Student: The target is profilin-1 from Caenorhabditis elegans: MSGWNAYIDTMTAAAPSIKRCAIVGAADGSVWARTEADNVFKASEEELKTFVALFNDVTQVPAKGADIEGVHYVVPRTEESLIFGKKENTGFFAVKTKSAVLIAVYEGPNEVAAQVRKAVESMQTYLNNAGY

The starting nanobody is: EVQLVESGGGLVQAGGSLRLFCAASGFTFSDYAMAWLRQAPGKRREWVALISYAGDTDYADSVKDRFTISRDNAKNTVSLQMNSLKPEDTAIYFCAAEYFDWGDSTYEYDYWGQGTQVTVSS

Predicted structure:
Amino acid sequence: MSGWNAYIDTMTAAAPSIKRCAIVGAADGSVWARTEADNVFKASEEELKTFVALFNDVTQVPAKGADIEGVHYVVPRTEESLIFGKKENTGFFAVKTKSAVLIAVYEGPNEVAAQVRKAVESMQTYLNNAGY
Amino acid sequence: EVQLVESGGGLVQAGGSLRLFCAASGFTFSDYAMAWLRQAPGKRREWVALISYAGDTDYADSVKDRFTISRDNAKNTVSLQMNSLKPEDTAIYFCAAEYFDWGDSTYEYDYWGQGTQVTVSS
């Protein structure tokens, strides 16, 4: 929806190294908003359903990794509401709110990853405080 | 103080094999993902392989199915088995630790050793 697109714009503005991102429903992976046009977030709804289910037990994720947009990521670390994946000079951060999962795919070195994490966690806090 | 020391490099004929080792100290090794990178003359350093603390792995397309990263958390070592070596694999190989500080805005870079030279002759 157009209102949810504003949150996409906020995250990409806060961390320009974010190349693609999405807000999806935590229960079923349904897409509420995503980057479009030249930077389309290309995960299928079937893939997103599997992905959001990883938050049901994040402790198992580092052993198996995570797939998004057809790409396998090694997961070096998780927290109860956060999954961090890496592949080559790219990665993702995904965070869960009460109702949603925020997914941000970025390019760059570890210094860039910290900026992406901060942007995504700030939005997580904002949405949780707003009841989402 | 974090220290990463690579070894096992050398000269090998194309089609041959080498096993690289990285000895780590100065941090809780079992909590960190580990990586191998390489730098050929005149080229940028490139990522080769990554292993999570729990054993999931990934590889650059150029080495997939020929190289195997593994780790031994009891000995604080990570290794890279390199099979079917090609002249384009010639490079200095570096071990790195993925250091993360989730508690603040400061983020430490990967720590690197001096590297070990691998030379593949035709």

Tutor: All structures and binding outcomes here are computed predictions, not laboratory measurements.

Student: Numbering sequentially along each chain, the first step changes binder Thr57 to Tyr in CDR2. What happens?

Tutor: It ranks better and becomes the incumbent, the design that further substitutions build on. The starting nanobody cannot be placed reliably, whereas this one can, with Tyr57 grazing target His72 and Val74. Such light contact does not explain the gain.

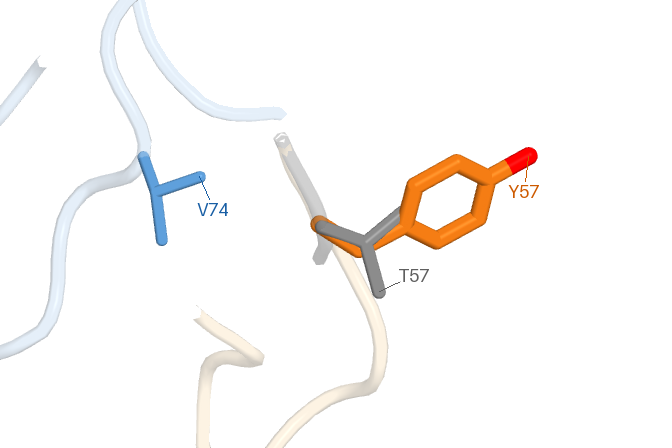
Thr57 to Tyr near target Val74, with the old side chain gray, the new one orange and target residues blue. Each close-up shows one of several predicted models, with close polar atoms joined by dashes; only those that persist from model to model count as bonds in the text.

Student: What about Tyr57 to Thr, with Tyr99 to Thr and Asp101 to Thr in CDR3?

Tutor: That ranks worse, so Tyr57 stays. Thr57 grazes the same target residues, and positions 99 and 101 have no lasting contact before or after. Binder Glu108 gains packing on target Asn110. Undoing the first substitution may be the cost, but the contacts do not show why.

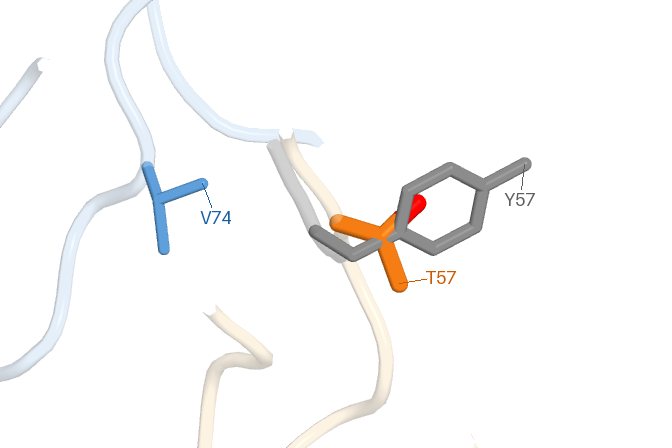
Tyr57 to Thr near target Val74.

Student: And Asp56 to Tyr in CDR2, with Tyr107 to Glu in CDR3?

Tutor: The pair is predicted to be very harmful and is dropped. Asp56 packs against target Lys64 and His72 and hydrogen-bonds to that histidine, while Tyr107 has no stable contact. After the substitutions, the binder's placement becomes uncertain. A bulky ring may fit poorly where the small carboxylate sits, though either change could be responsible.

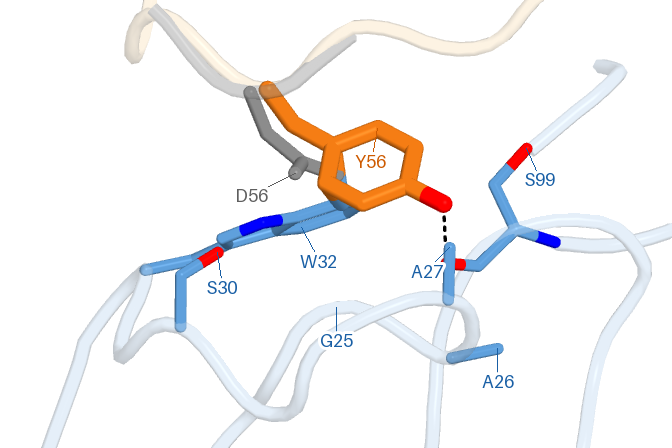
Asp56 to Tyr, with the old binder laid onto the new pose, near target Gly25, Ala26, Ala27, Ser30, Trp32 and Ser99.

Student: Next come Ala33 to Ser in CDR1, and Tyr99 to Ser and Trp102 to Thr in CDR3.

Tutor: This ranks far better, and all three are kept. Ser33 rests against target Pro76, as alanine does. Where Tyr99 has no lasting contact, Ser99 makes a backbone hydrogen bond to target Arg77. Thr102 keeps tryptophan's packing on that arginine and adds a hydrogen bond.

Binder Trp47, Asp58 and Ala60 gain packing on target Lys87, His72 and Glu88 respectively, while binder Ser52 and Phe100 lose theirs on target Pro62 and Arg77. Smaller polar residues may let CDR3 settle around the arginine, but no single substitution can take the credit.

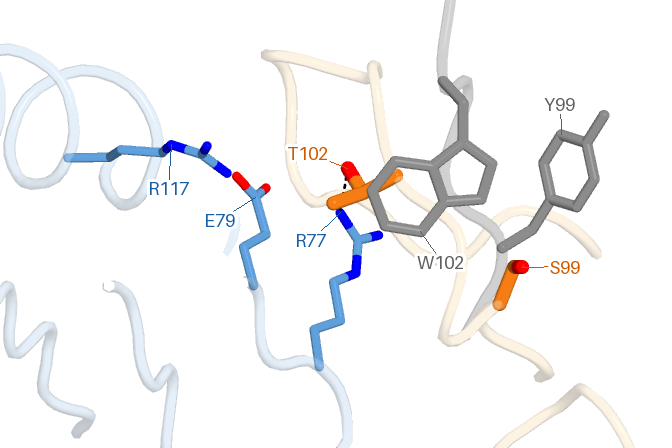
Trp102 to Thr and Tyr99 to Ser, with the old binder laid onto the new pose, near target Arg77, Glu79 and Arg117.

Student: How do Phe100 to Ser and Asp101 to Phe fare in that loop?

Tutor: They rank about level with the incumbent, which stays. Either residue at 100 only brushes target Pro76 and Arg77. Phe101, unlike Asp101, makes a backbone hydrogen bond to Arg77, and binder Thr106 gains one too. However, binder Tyr107 loses packing on target Ala113 and Ala114, so gains and losses may cancel.

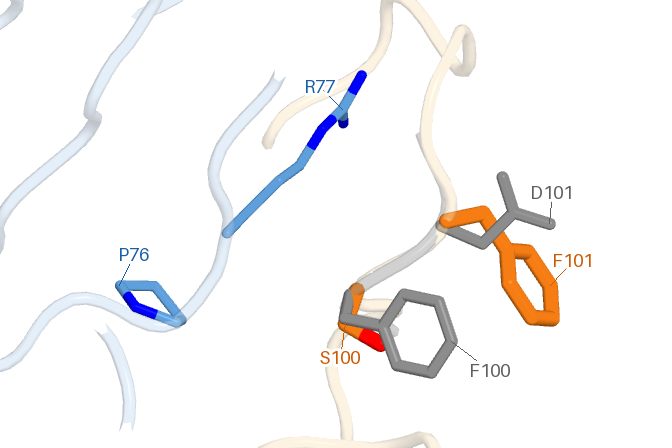
Phe100 to Ser and Asp101 to Phe near target Pro76 and Arg77.

Student: Suppose CDR3 takes Glu98 to Phe, Ser99 to Asp and Thr102 to Asp.

Tutor: These are expected to reduce affinity and are not kept. Phe98 retains packing on target Pro76 and adds Phe84, but gives up glutamate's salt bridge to target Lys86. Both aspartates lose their predecessors' hydrogen bonds to target Arg77, and binder Tyr107 loses contacts with target Asn110, Ala113 and Ala114. Placing acids near an arginine does not guarantee a salt bridge.

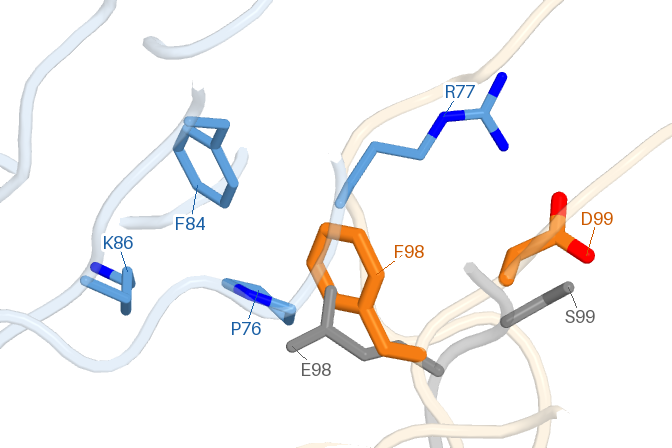
Glu98 to Phe and Ser99 to Asp near target Pro76, Arg77, Phe84 and Lys86.

Student: What of Glu98 to Phe with Thr102 to Ser and Glu108 to Asp, all in CDR3?

Tutor: The design ranks worse, so the incumbent holds. Phe98 lies against target Pro76, Arg77 and Phe84, but target Lys86 loses both the salt bridge and a hydrogen bond from binder Tyr109. Ser102 only skims Arg77, and Asp108 packs on target Asn110 instead of Glu111. The lost polar bonds may outweigh the new packing here.

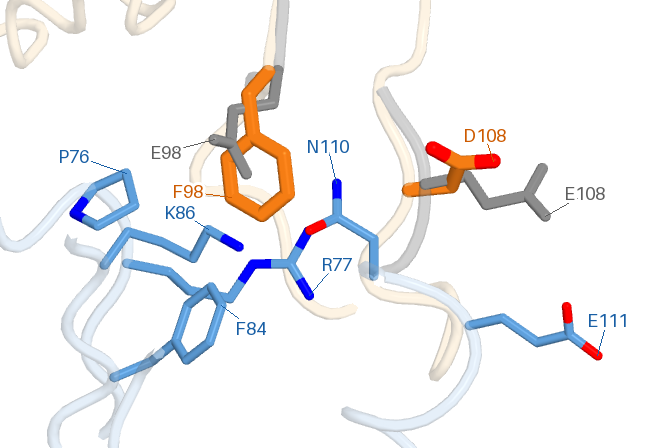
Glu98 to Phe and Glu108 to Asp near target Pro76, Arg77, Phe84, Lys86, Asn110 and Glu111.

Student: And Glu98 to Phe with Gly103 to Thr, also in CDR3?

Tutor: That ranks far worse and is discarded. Phe98 packs on target Pro76, Phe84 and Lys86, without the salt bridge. Binder Trp47, Asp58 and Tyr107 lose packing contacts, although Ser33 and Phe100 gain hydrogen bonds. Neither residue at 103 holds the target. The loop may need glycine's flexibility there, but that substitution is not isolated.

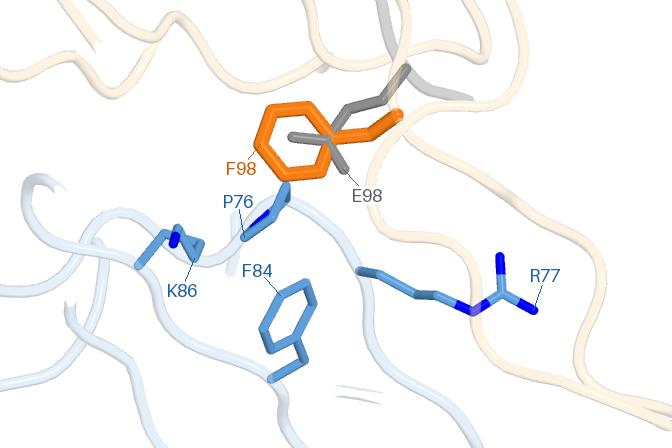
Glu98 to Phe near target Pro76, Arg77, Phe84 and Lys86.

Student: How about Glu98 to Phe with Phe100 to Ser and Thr102 to Ser?

Tutor: This set is expected to enhance affinity slightly and gives the new incumbent. Phe98 trades the salt bridge for wider packing, across target Pro76, Arg77 and Phe84, a surface suited to an aromatic ring. Position 100 remains in faint contact. Ser102 lies against target Glu79 instead of Arg77, while binder Asp101 gains a backbone hydrogen bond to that arginine. Binder Leu50 and Tyr109 let go of target Lys86. Phe98 has the same partners in step seven, so its packing alone cannot explain the gain.

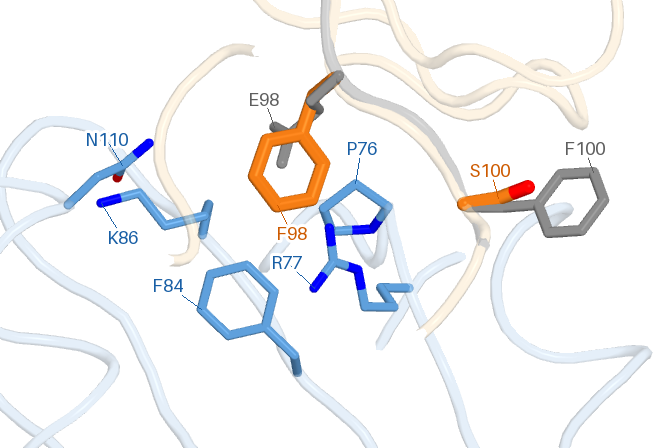
Glu98 to Phe and Phe100 to Ser near target Pro76, Arg77, Phe84, Lys86 and Asn110.

Student: What follows from Ser99 to Asp and Glu108 to Asp?

Tutor: They are predicted to be slightly harmful and are left out. Asp108 hydrogen-bonds to target Asn110, which glutamate only brushes. But binder positions 99 and 101 lose their backbone hydrogen bonds to target Arg77, and Tyr107 loses its own to Asn110, which may tip the balance.

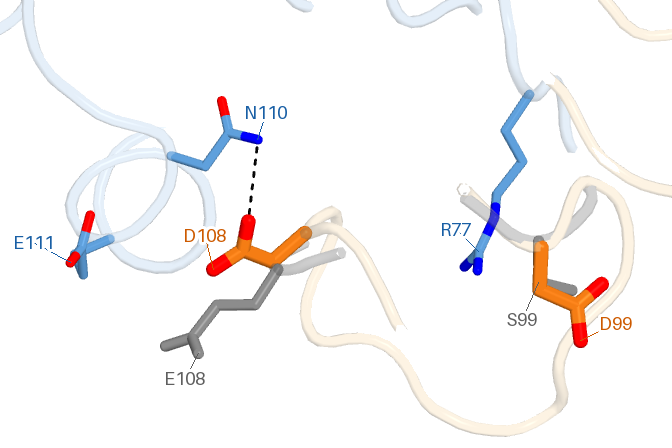
Glu108 to Asp and Ser99 to Asp near target Arg77, Asn110 and Glu111.

Student: And Ser99 to Asp, Asp101 to Phe and Glu108 to Asp together?

Tutor: The ranking hardly moves, and the incumbent stays. This time Asp99 keeps the backbone hydrogen bond to target Arg77, while Phe101 loses the one Asp101 makes. Asp108 packs on target Asn110 but sits near the like charge of Glu111. Binder Ser100 gains a hydrogen bond to the backbone of target Pro76, perhaps offsetting these costs.

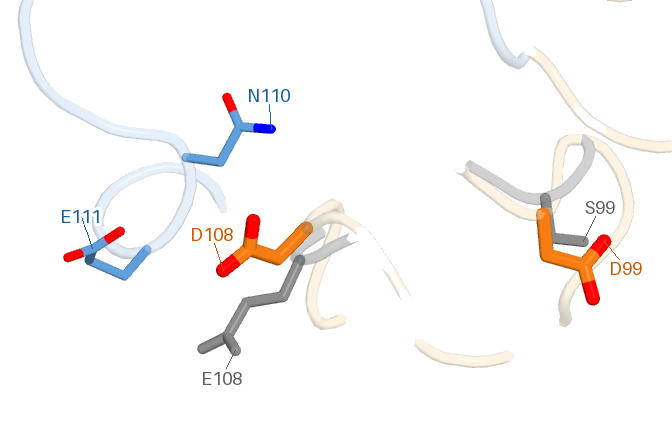
Glu108 to Asp and Ser99 to Asp, shown with target Asn110 and Glu111.

Student: What does Leu50 to Phe do in CDR2?

Tutor: It is predicted to be harmless, with no real gain, so leucine stays. The larger ring extends packing from target Val74 to Pro76 and Lys86. Binder Asp104 gains packing on target Arg77 as Asp101 loses its bond there. More contact need not mean a better design.

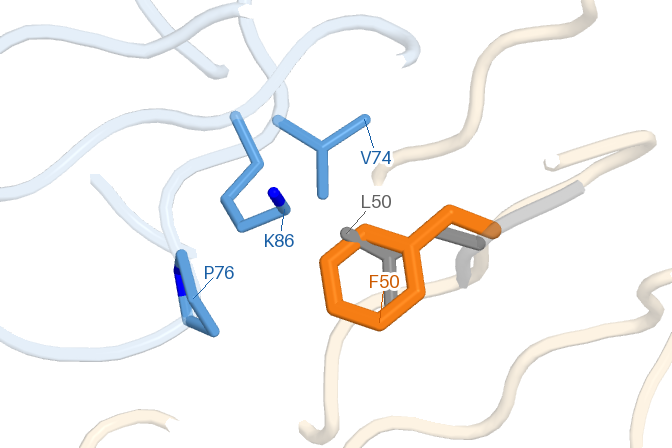
Leu50 to Phe near target Val74, Pro76 and Lys86.

Student: And Glu108 to Asp alone?

Tutor: It ranks about the same and is not adopted. A glancing contact with target Asn110 becomes packing and a hydrogen bond, but binder Asp101 and Tyr107 lose their backbone bonds.

This design differs from step ten only at 99, suggesting that Asp99 causes the slight loss there. It differs from step seven only at 100, so serine appears preferable to phenylalanine in this setting, despite its faint contact.

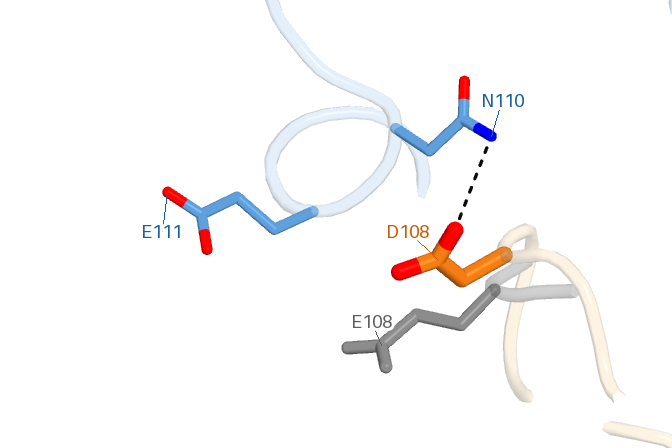
Glu108 to Asp near target Asn110 and Glu111.

Student: How do Ser102 to Asp and Thr106 to Ser fare in CDR3?

Tutor: Reduced affinity is expected, so neither is kept. Asp102 exchanges packing on target Glu79 for a backbone hydrogen bond to Arg77, but binder Phe98, Ser99 and Asp101 all lose contacts with that arginine. Position 106 skims target Asn110 and Ala114 either way. An acid near Glu79 may unsettle the loop, which would also fit step six.

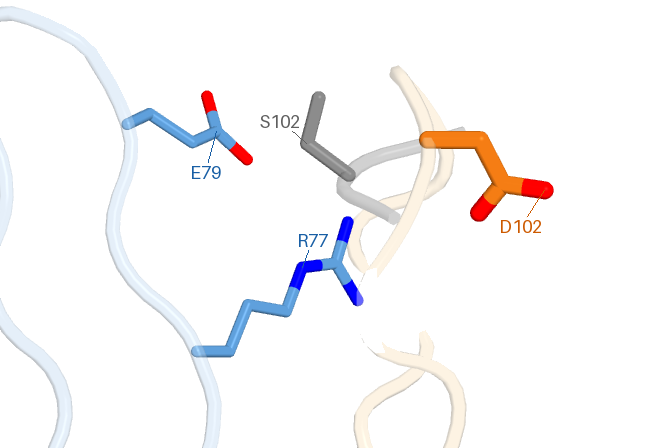
Ser102 to Asp near target Arg77 and Glu79.

Student: What about Tyr59 to Gln in CDR2?

Tutor: It is predicted to be slightly helpful and is carried forward. Both residues hydrogen-bond through their backbone to target Lys87, so the contacts leave the gain unexplained.

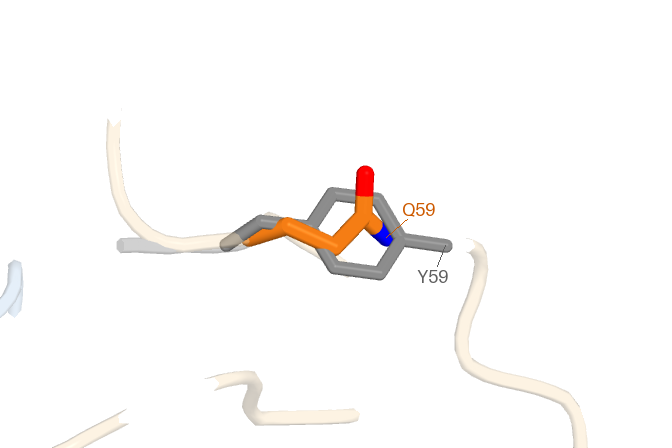
Tyr59 to Gln, with no target residue close enough to be drawn.

Student: Which design is best overall?

Tutor: This last incumbent, which ranks far better than the start and has a confidently predicted interface. It carries Ser33, Tyr57, Gln59, Phe98, Ser99, Ser100 and Ser102: EVQLVESGGGLVQAGGSLRLFCAASGFTFSDYSMAWLRQAPGKRREWVALISYAGDYDQADSVKDRFTISRDNAKNTVSLQMNSLKPEDTAIYFCAAFSSDSGDSTYEYDYWGQGTQVTVSS

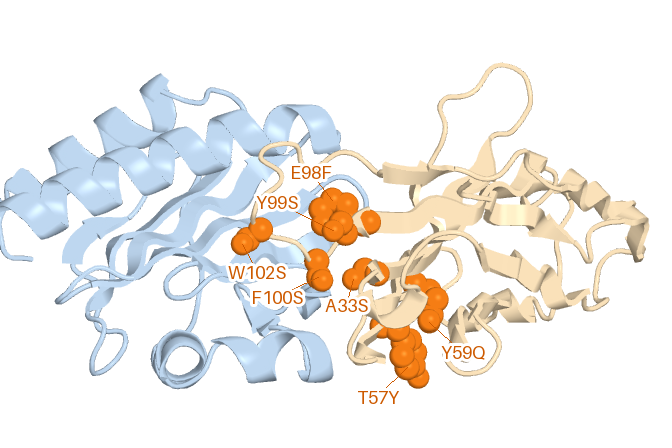
The final complex, with the target pale blue, the binder pale orange and side chains that differ from the start as orange spheres.

Student: So what does this target want from a binder?

Tutor: The predictions favor a CDR3 that offers target Arg77 backbone hydrogen bonds, here from Ser99, Asp104 and Thr106, with small neutral polar residues at 99, 100 and 102. Aromatic rings supply packing. Binder Tyr107 lies against target Arg77, Phe84, Phe93 and the helix bearing Ala113, Ala114 and Arg117. Binder Phe98 covers target Pro76, Arg77 and Phe84, but comes out ahead only alongside Ser100 and Ser102.

In CDR2, the favored design keeps two acids: Asp56 hydrogen-bonds to target His72, and Asp58 forms a salt bridge with target Lys87. Binder Trp47, Leu50 and Tyr53 add packing, while Tyr57 and Gln59 are preferred for unclear reasons.

The predictions argue against Asp102, against Thr103 alongside Phe98, and against pairing Tyr56 with Glu107, though each of those warnings rests on combined substitutions.